Biochemist: The target is a DUF4142 domain-containing protein from Comamonadaceae, or possibly one domain of it: MQKTFIALALFTATGLAFAAVDKADQKFMEKAAGGNMAEVEVGKMVEGKAQDASVKAFGSTLVKDHSAANDELKALASSKGVTLPSSLPRDEQKKVDKLNKSKHFEKDFVKDSVKDHKKDIKEFEKASKDAKDPDVKAWATKTLPTLQAHLQTAEGLEKDVKGK

The starting binder is a nanobody: QVQLVQSGGGLVQAGGSLRLSCAASVRISSLILMGWYRQAPGKQRELVADITDGGTTNYADSGKGRFTISRDNAKNTVYLQMNRLKPEDTAVYYCHASYLRYGIRSAWGQGTQVTVSS

The predicted pose of the binder on its target:
């Protein structure tokens, strides 16, 4: 009598499991991605349309810094299994289009930039304290000084534009 | 790669104190965020406290008023002072750091057991 033992190979998938990101953290990342894309689009528009050298230079700064911030955010989202918007959200596109048609382009850009960065700083301050994922919290913490520097520049430009 | 080496911990009676230490292999001023997490058996890992490179601290409610996070840049070390310990504080405590290297990265310490007996 020949006893044949068939060994059943159990395949255990030991792949890297993505920890679920809290819904509030995911929403922060999605909103930040949309904001970064909008700032890059606006910055490129400013590079092409602005006449004032300081305004043009600020546009270039926005392109550089928000592109870098969004590259970091994309890598973070990928590592967490979070899907980010791949194109500019509709509400952001409407703001970009309105600015592009402005009769007072430089003045409206600088004014919009002050308003938008104040809002972003408030959201990033909240995430830097309240985010549940430590890497999301760290990214908000790291990015916050850049947004604060942008606001300071925009406020200075707003003052200069008014005096002309 | 950032390495974190923990020390401190052990067994203590309720009401006692412990100080946990976490030494980094790099200057801690180059790290975005350092902090302490804990995990009790059968529970999820939870934040205890964290501190930014600028010195801003944040505390979970469970240890607020009893725990103090601090840092010493000269020693490349972050501390968690835990006072008035309760049995509910029994857990493995992990040091954490976030830093920038091809994106945001995390480093974790090896873990330190804290056991609070009644």

Which part of the target matters here?

Structural biologist: A helical surface comprising E72, A75 and residues from S128 to P145. Numbering runs sequentially along each chain, without an antibody scheme. All the structures and binding effects come from computation rather than measurement.

Biochemist: The first variant has D50S in the binder's CDR2 loop and R105M in CDR3. What happens?

Structural biologist: The starting design has no reliable placement on the target, so neither original residue has assignable contacts. The pair is predicted to be harmful and is dropped. The variant cannot be placed reliably either, so no contacts explain why.

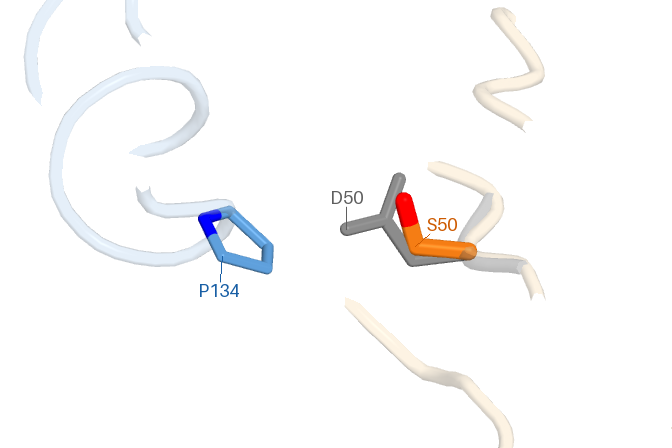
D50S near target P134, with the old side chain gray, the new one orange and target residues blue. Here and below, any dashes link polar atoms that lie close in one sampled model; the text goes by what most predictions agree on, which may be fewer bonds.

Biochemist: What about T52S in CDR2 with G103L in CDR3?

Structural biologist: Again there are no starting contacts to compare. The modelled interface improves, making this the best design so far. The binder now has a defined position, with S52 grazing target T141 and L103 resting against target A75. Leucine plausibly supplies a nonpolar contact that glycine cannot, though either substitution could be responsible.

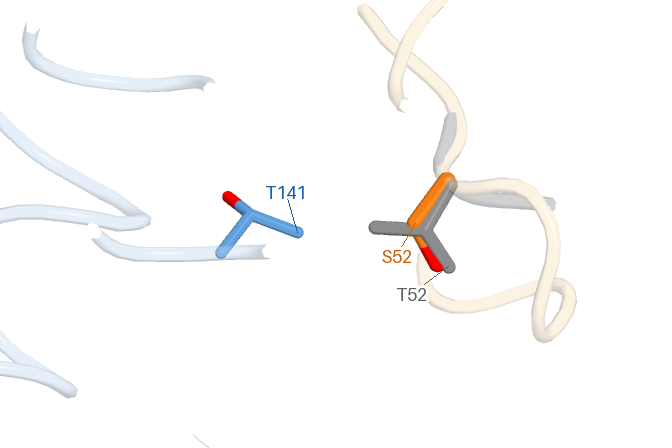
T52S beside target T141.

Biochemist: On that background, how do D50L and S106N fare?

Structural biologist: Binder D50 forms a salt bridge with target K137, and S106, in CDR3, hydrogen-bonds to target D135. The modelled interface deteriorates sharply, and no dependable binding mode remains. Leucine cannot pair with lysine's charge, and asparagine may be too long for serine's hydrogen bond.

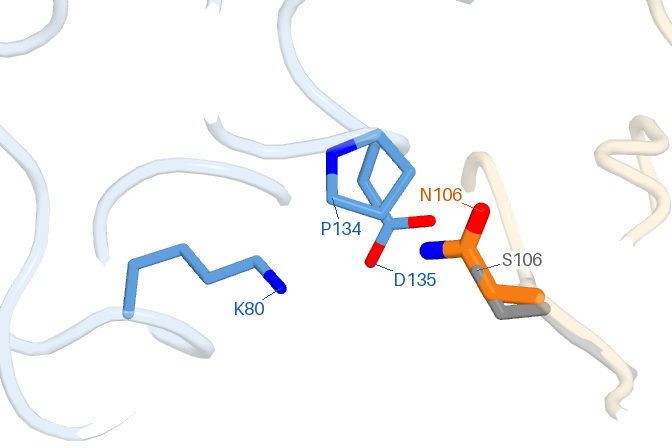
S106N with target K80, P134 and D135, overlaid on the earlier design's pose.

Biochemist: And I32L in CDR1 together with I104Q in CDR3?

Structural biologist: Binder I32 lies against target A138, T141 and K142, while I104 meets target D135 and W139. This combination is predicted to be very harmful, leaving the binder's position uncertain. Glutamine probably suits the tryptophan surface poorly, and leucine's different branching may also spoil the fit.

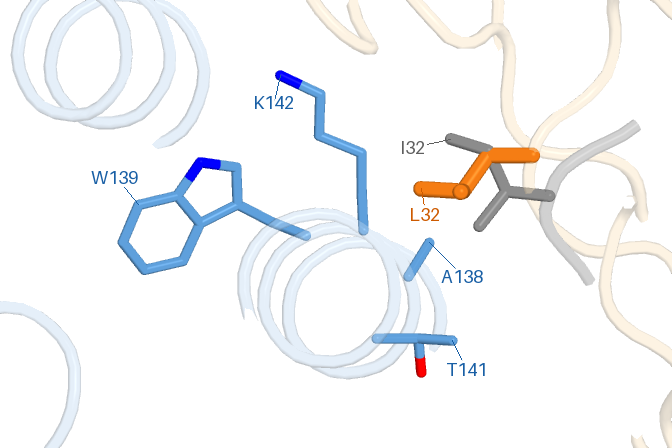
I32L among target A138, W139, T141 and K142.

Biochemist: Suppose the binder takes D50R, N58R and S106Y.

Structural biologist: D50 and S106 have their polar links to target K137 and D135, and N58, in CDR2, hydrogen-bonds to the backbone of target K129. The modelled interface deteriorates greatly, with no trustworthy placement. Arginines near target lysines likely bring repulsion, and tyrosine may crowd the space that serine fills.

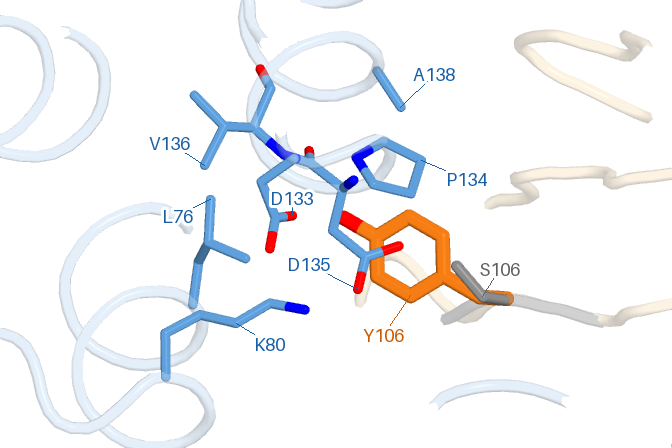
S106Y overlaid on the earlier pose, with target L76, K80, D133, P134, D135, V136 and A138.

Biochemist: What comes of D50Y with I104N?

Structural biologist: These replace the partner of target K137 and the side chain covering target D135 and W139. They are predicted to be strongly harmful, and the binder no longer settles convincingly. Losing both a charge pair and a hydrophobic contact could explain that. The best design so far still carries only T52S and G103L.

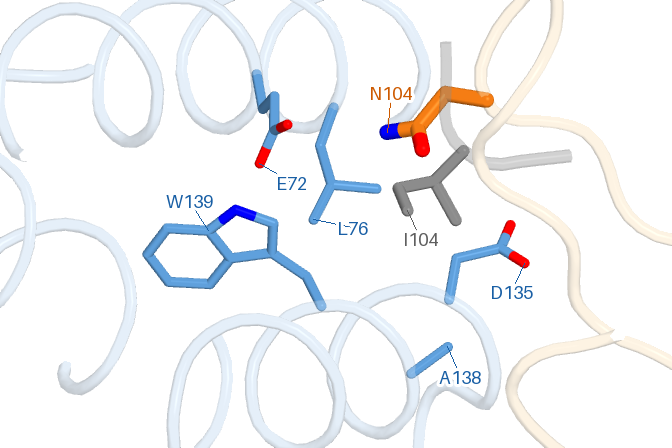
I104N overlaid on the earlier pose, with target E72, L76, D135, A138 and W139.

Biochemist: How about L100F alone, in CDR3?

Structural biologist: Binder L100 only brushes target E72 and K142. The substitution is predicted to be helpful and is kept. F100 sits against both residues, probably because its broad ring reaches the aliphatic parts of their side chains. The binder also shifts: its framework Y37 and W108 leave target P134, and its Q3 leaves target L10.

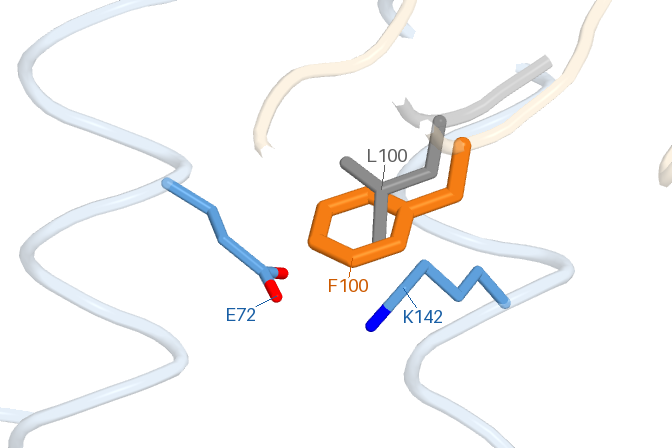
L100F with target E72 and K142.

Biochemist: Next are S52N and G54L, both in CDR2.

Structural biologist: S52 lightly touches target T141, and G54 has no consistent partner. The modelled interface improves, so both carry forward. N52 still only grazes T141 and L54 has no stable contact, so local contacts don't explain the gain. Elsewhere, binder Y37 regains target P134, binder S98 hydrogen-bonds to that proline's backbone, and binder R45 meets target F18, while binder L33 loses target A138. The effect may be indirect.

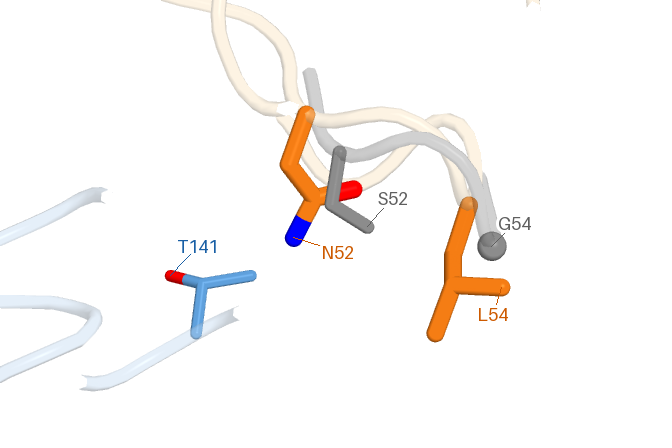
S52N and G54L near target T141.

Biochemist: What do D53P in CDR2 and Y102W in CDR3 do?

Structural biologist: D53 skims target T141, and Y102 skims target E72. The pair is predicted to be harmful and is left behind. Neither new residue holds a contact, and the binder shifts, losing the hydrogen bonds from S98 to target P134 and D135 and the contact of L103 with target A75. Proline may distort its loop, or tryptophan may be too bulky.

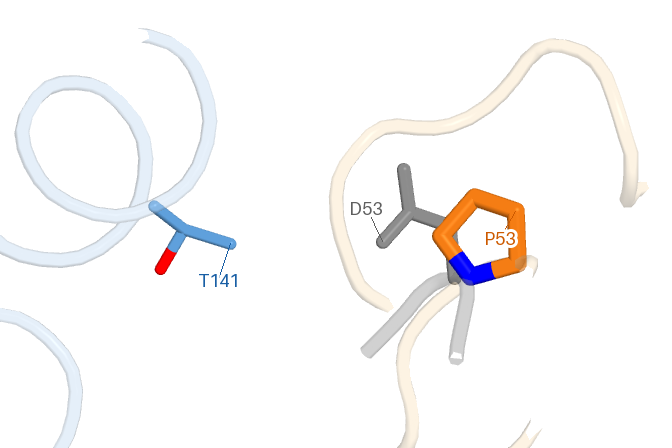
D53P near target T141.

Biochemist: And L33Y in CDR1, combined with F100L?

Structural biologist: L33 leans on target K137, and F100 on target E72 and K142. Here the modelled interface deteriorates severely, and the placement becomes unreliable. An earlier design holds its position with L100, so I suspect crowding by tyrosine, although losing the phenylalanine probably adds to the cost.

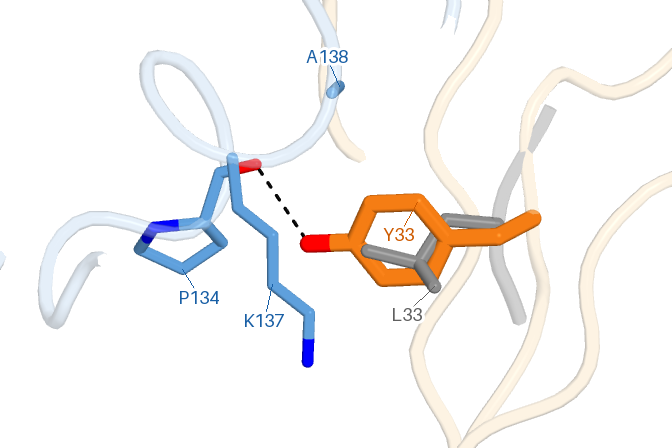
L33Y with target P134, K137 and A138.

Biochemist: What about S30D, Y102K and R105K?

Structural biologist: S30, in CDR1, has no regular contact, while Y102 and R105 just reach target E72 and D135, respectively. The set is predicted to be about neutral and is not adopted. D30 stays unengaged and both lysines remain marginal, suggesting that these positions are too peripheral to form useful charge pairs.

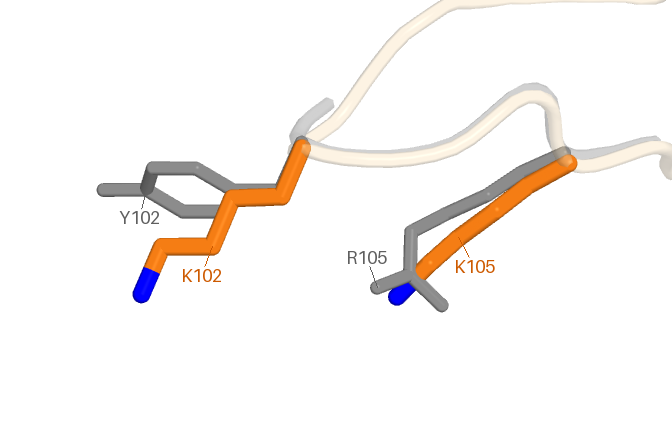
Y102K and R105K, with no target residue close enough to draw.

Biochemist: Another variant combines T57Y, S98A and R105K. How does it compare?

Structural biologist: T57, in CDR2, has no lasting contact. In CDR3, S98 hydrogen-bonds to target D135 and the P134 backbone, and R105 brushes D135. The modelled interface improves, and all three join the best design so far. A98 gives up those bonds and grazes target A138, while Y57 and K105 add no contacts. However, binder N52 and L54 now press against target T141, and L54 also reaches target L144, as binder R45 leaves target F18. Closer seating of CDR2 may outweigh the lost bonds, but no single substitution can be credited.

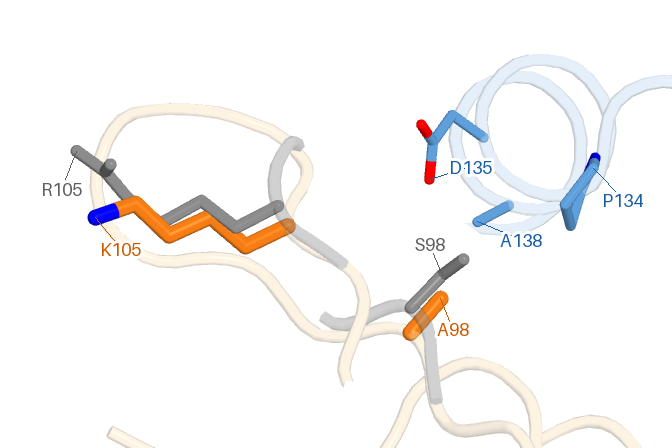
S98A and R105K with target P134, D135 and A138.

Biochemist: What follows from F100L with L103S?

Structural biologist: F100 lies against target E72 and K142, and L103 against target A75. The modelled interface deteriorates, so neither is retained. L100 keeps both partners, but S103 scarcely reaches A75. The smaller side chains probably bury less nonpolar surface.

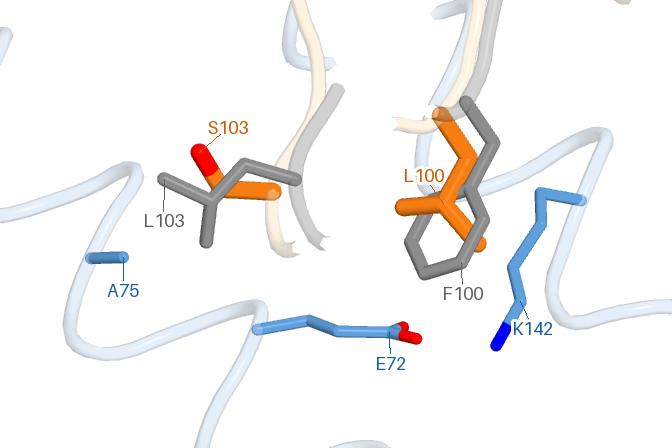
F100L and L103S with target E72, A75 and K142.

Biochemist: And L33I with D53N?

Structural biologist: Beforehand, L33 contacts target K137 and D53 just touches target T141. These substitutions are predicted to be helpful, and both are kept. I33 covers target A138 as well as K137, while N53 remains at the edge of T141. Isoleucine's branching may fit the helix better, though removing the charge at 53 could also contribute.

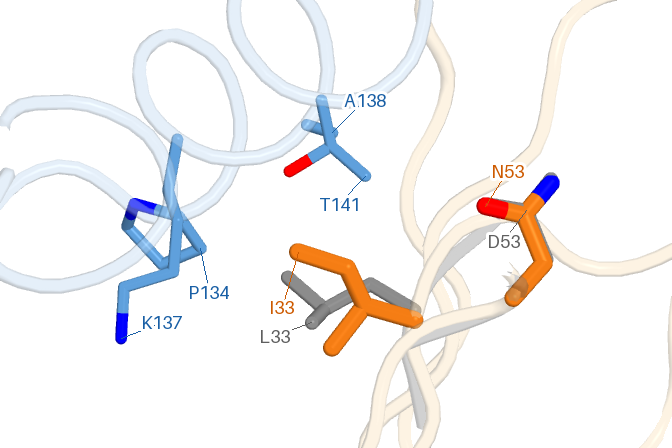
L33I and D53N with target P134, K137, A138 and T141.

Biochemist: What does N53P do by itself?

Structural biologist: N53 has only that glancing contact with target T141. With proline, the modelled interface deteriorates, so asparagine stays. P53 makes no persistent contact, binder N52 and L54 lose T141, and binder T56 loses target K129. Proline's restricted backbone likely reshapes CDR2, which also fits the earlier variant containing D53P.

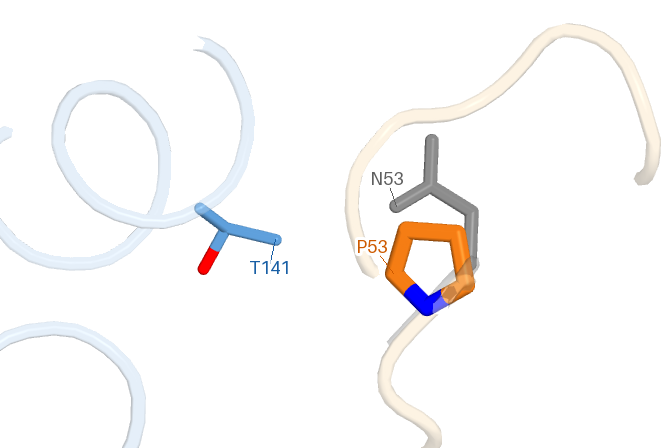
N53P near target T141.

Biochemist: How does D50R with F100V turn out?

Structural biologist: D50 pairs with target K137, and F100 covers target E72 and K142. The combination is predicted to be very harmful, with no credible binding mode, and is discarded. Arginine probably repels K137, and valine may be too short to replace the ring. Every variant replacing D50 fares worse, although each also changes something else.

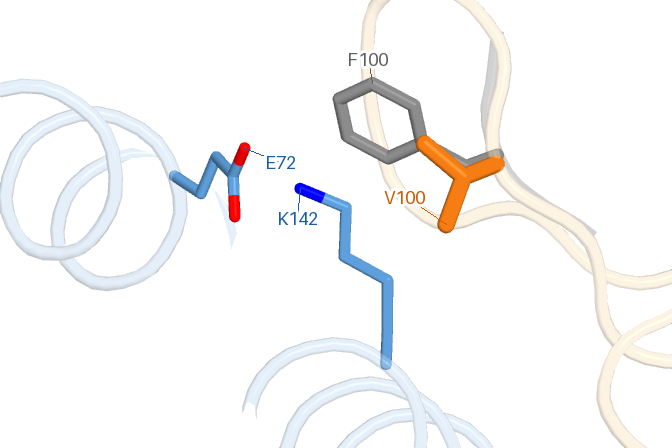
F100V overlaid on the earlier pose, with target E72 and K142.

Biochemist: Which design is best overall?

Structural biologist: The one that adds L33I and D53N. Relative to the start, it also carries T52N, G54L, T57Y, S98A, L100F, G103L and R105K. Its modelled interface is far better than the starting one and is confidently placed.

Its sequence is: QVQLVQSGGGLVQAGGSLRLSCAASVRISSLIIMGWYRQAPGKQRELVADINNLGTYNYADSGKGRFTISRDNAKNTVYLQMNRLKPEDTAVYYCHAAYFRYLIKSAWGQGTQVTVSS

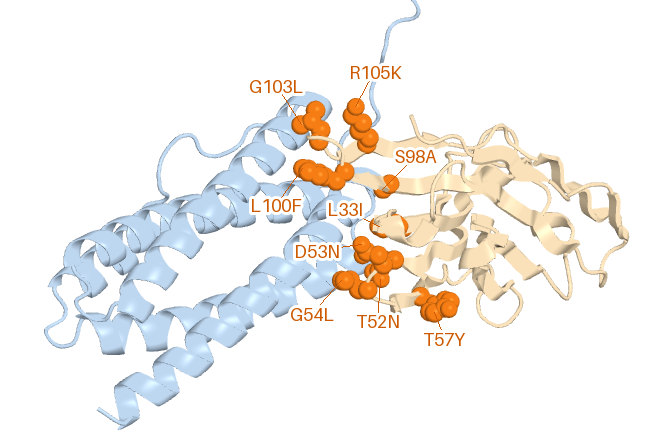
The final complex, with the target pale blue, the binder pale orange and side chains that differ from the start as orange spheres.

Biochemist: So what does this target want from a binder?

Structural biologist: The predictions favor hydrophobic side chains spread over its helices. Binder I32 and I33 together cover target K137, A138, T141 and K142, and binder I104 covers D135, A138 and W139. An aromatic F100 meets target E72 and K142, and it is the only gain isolated by a single substitution. N52 and L54 sit on target T141, with L54 extending to L144. T56 rests on target K129, and framework Y37 and W108 on target P134. Leucine also seems preferable at 103, though its contact with target A75 is not among the final design's firm ones.

Around that packing, the predictions favor compact polar partners: D50 for target K137, N58 for the target K129 backbone, and S106 for target D135. They disfavor proline at binder position 53. With less certainty, since the substitutions come in combinations, they also disfavor losing the acid at 50, leucine at 32, bulkier residues at 33, 58 or 106, smaller ones at 100, and polar ones at 103 or 104.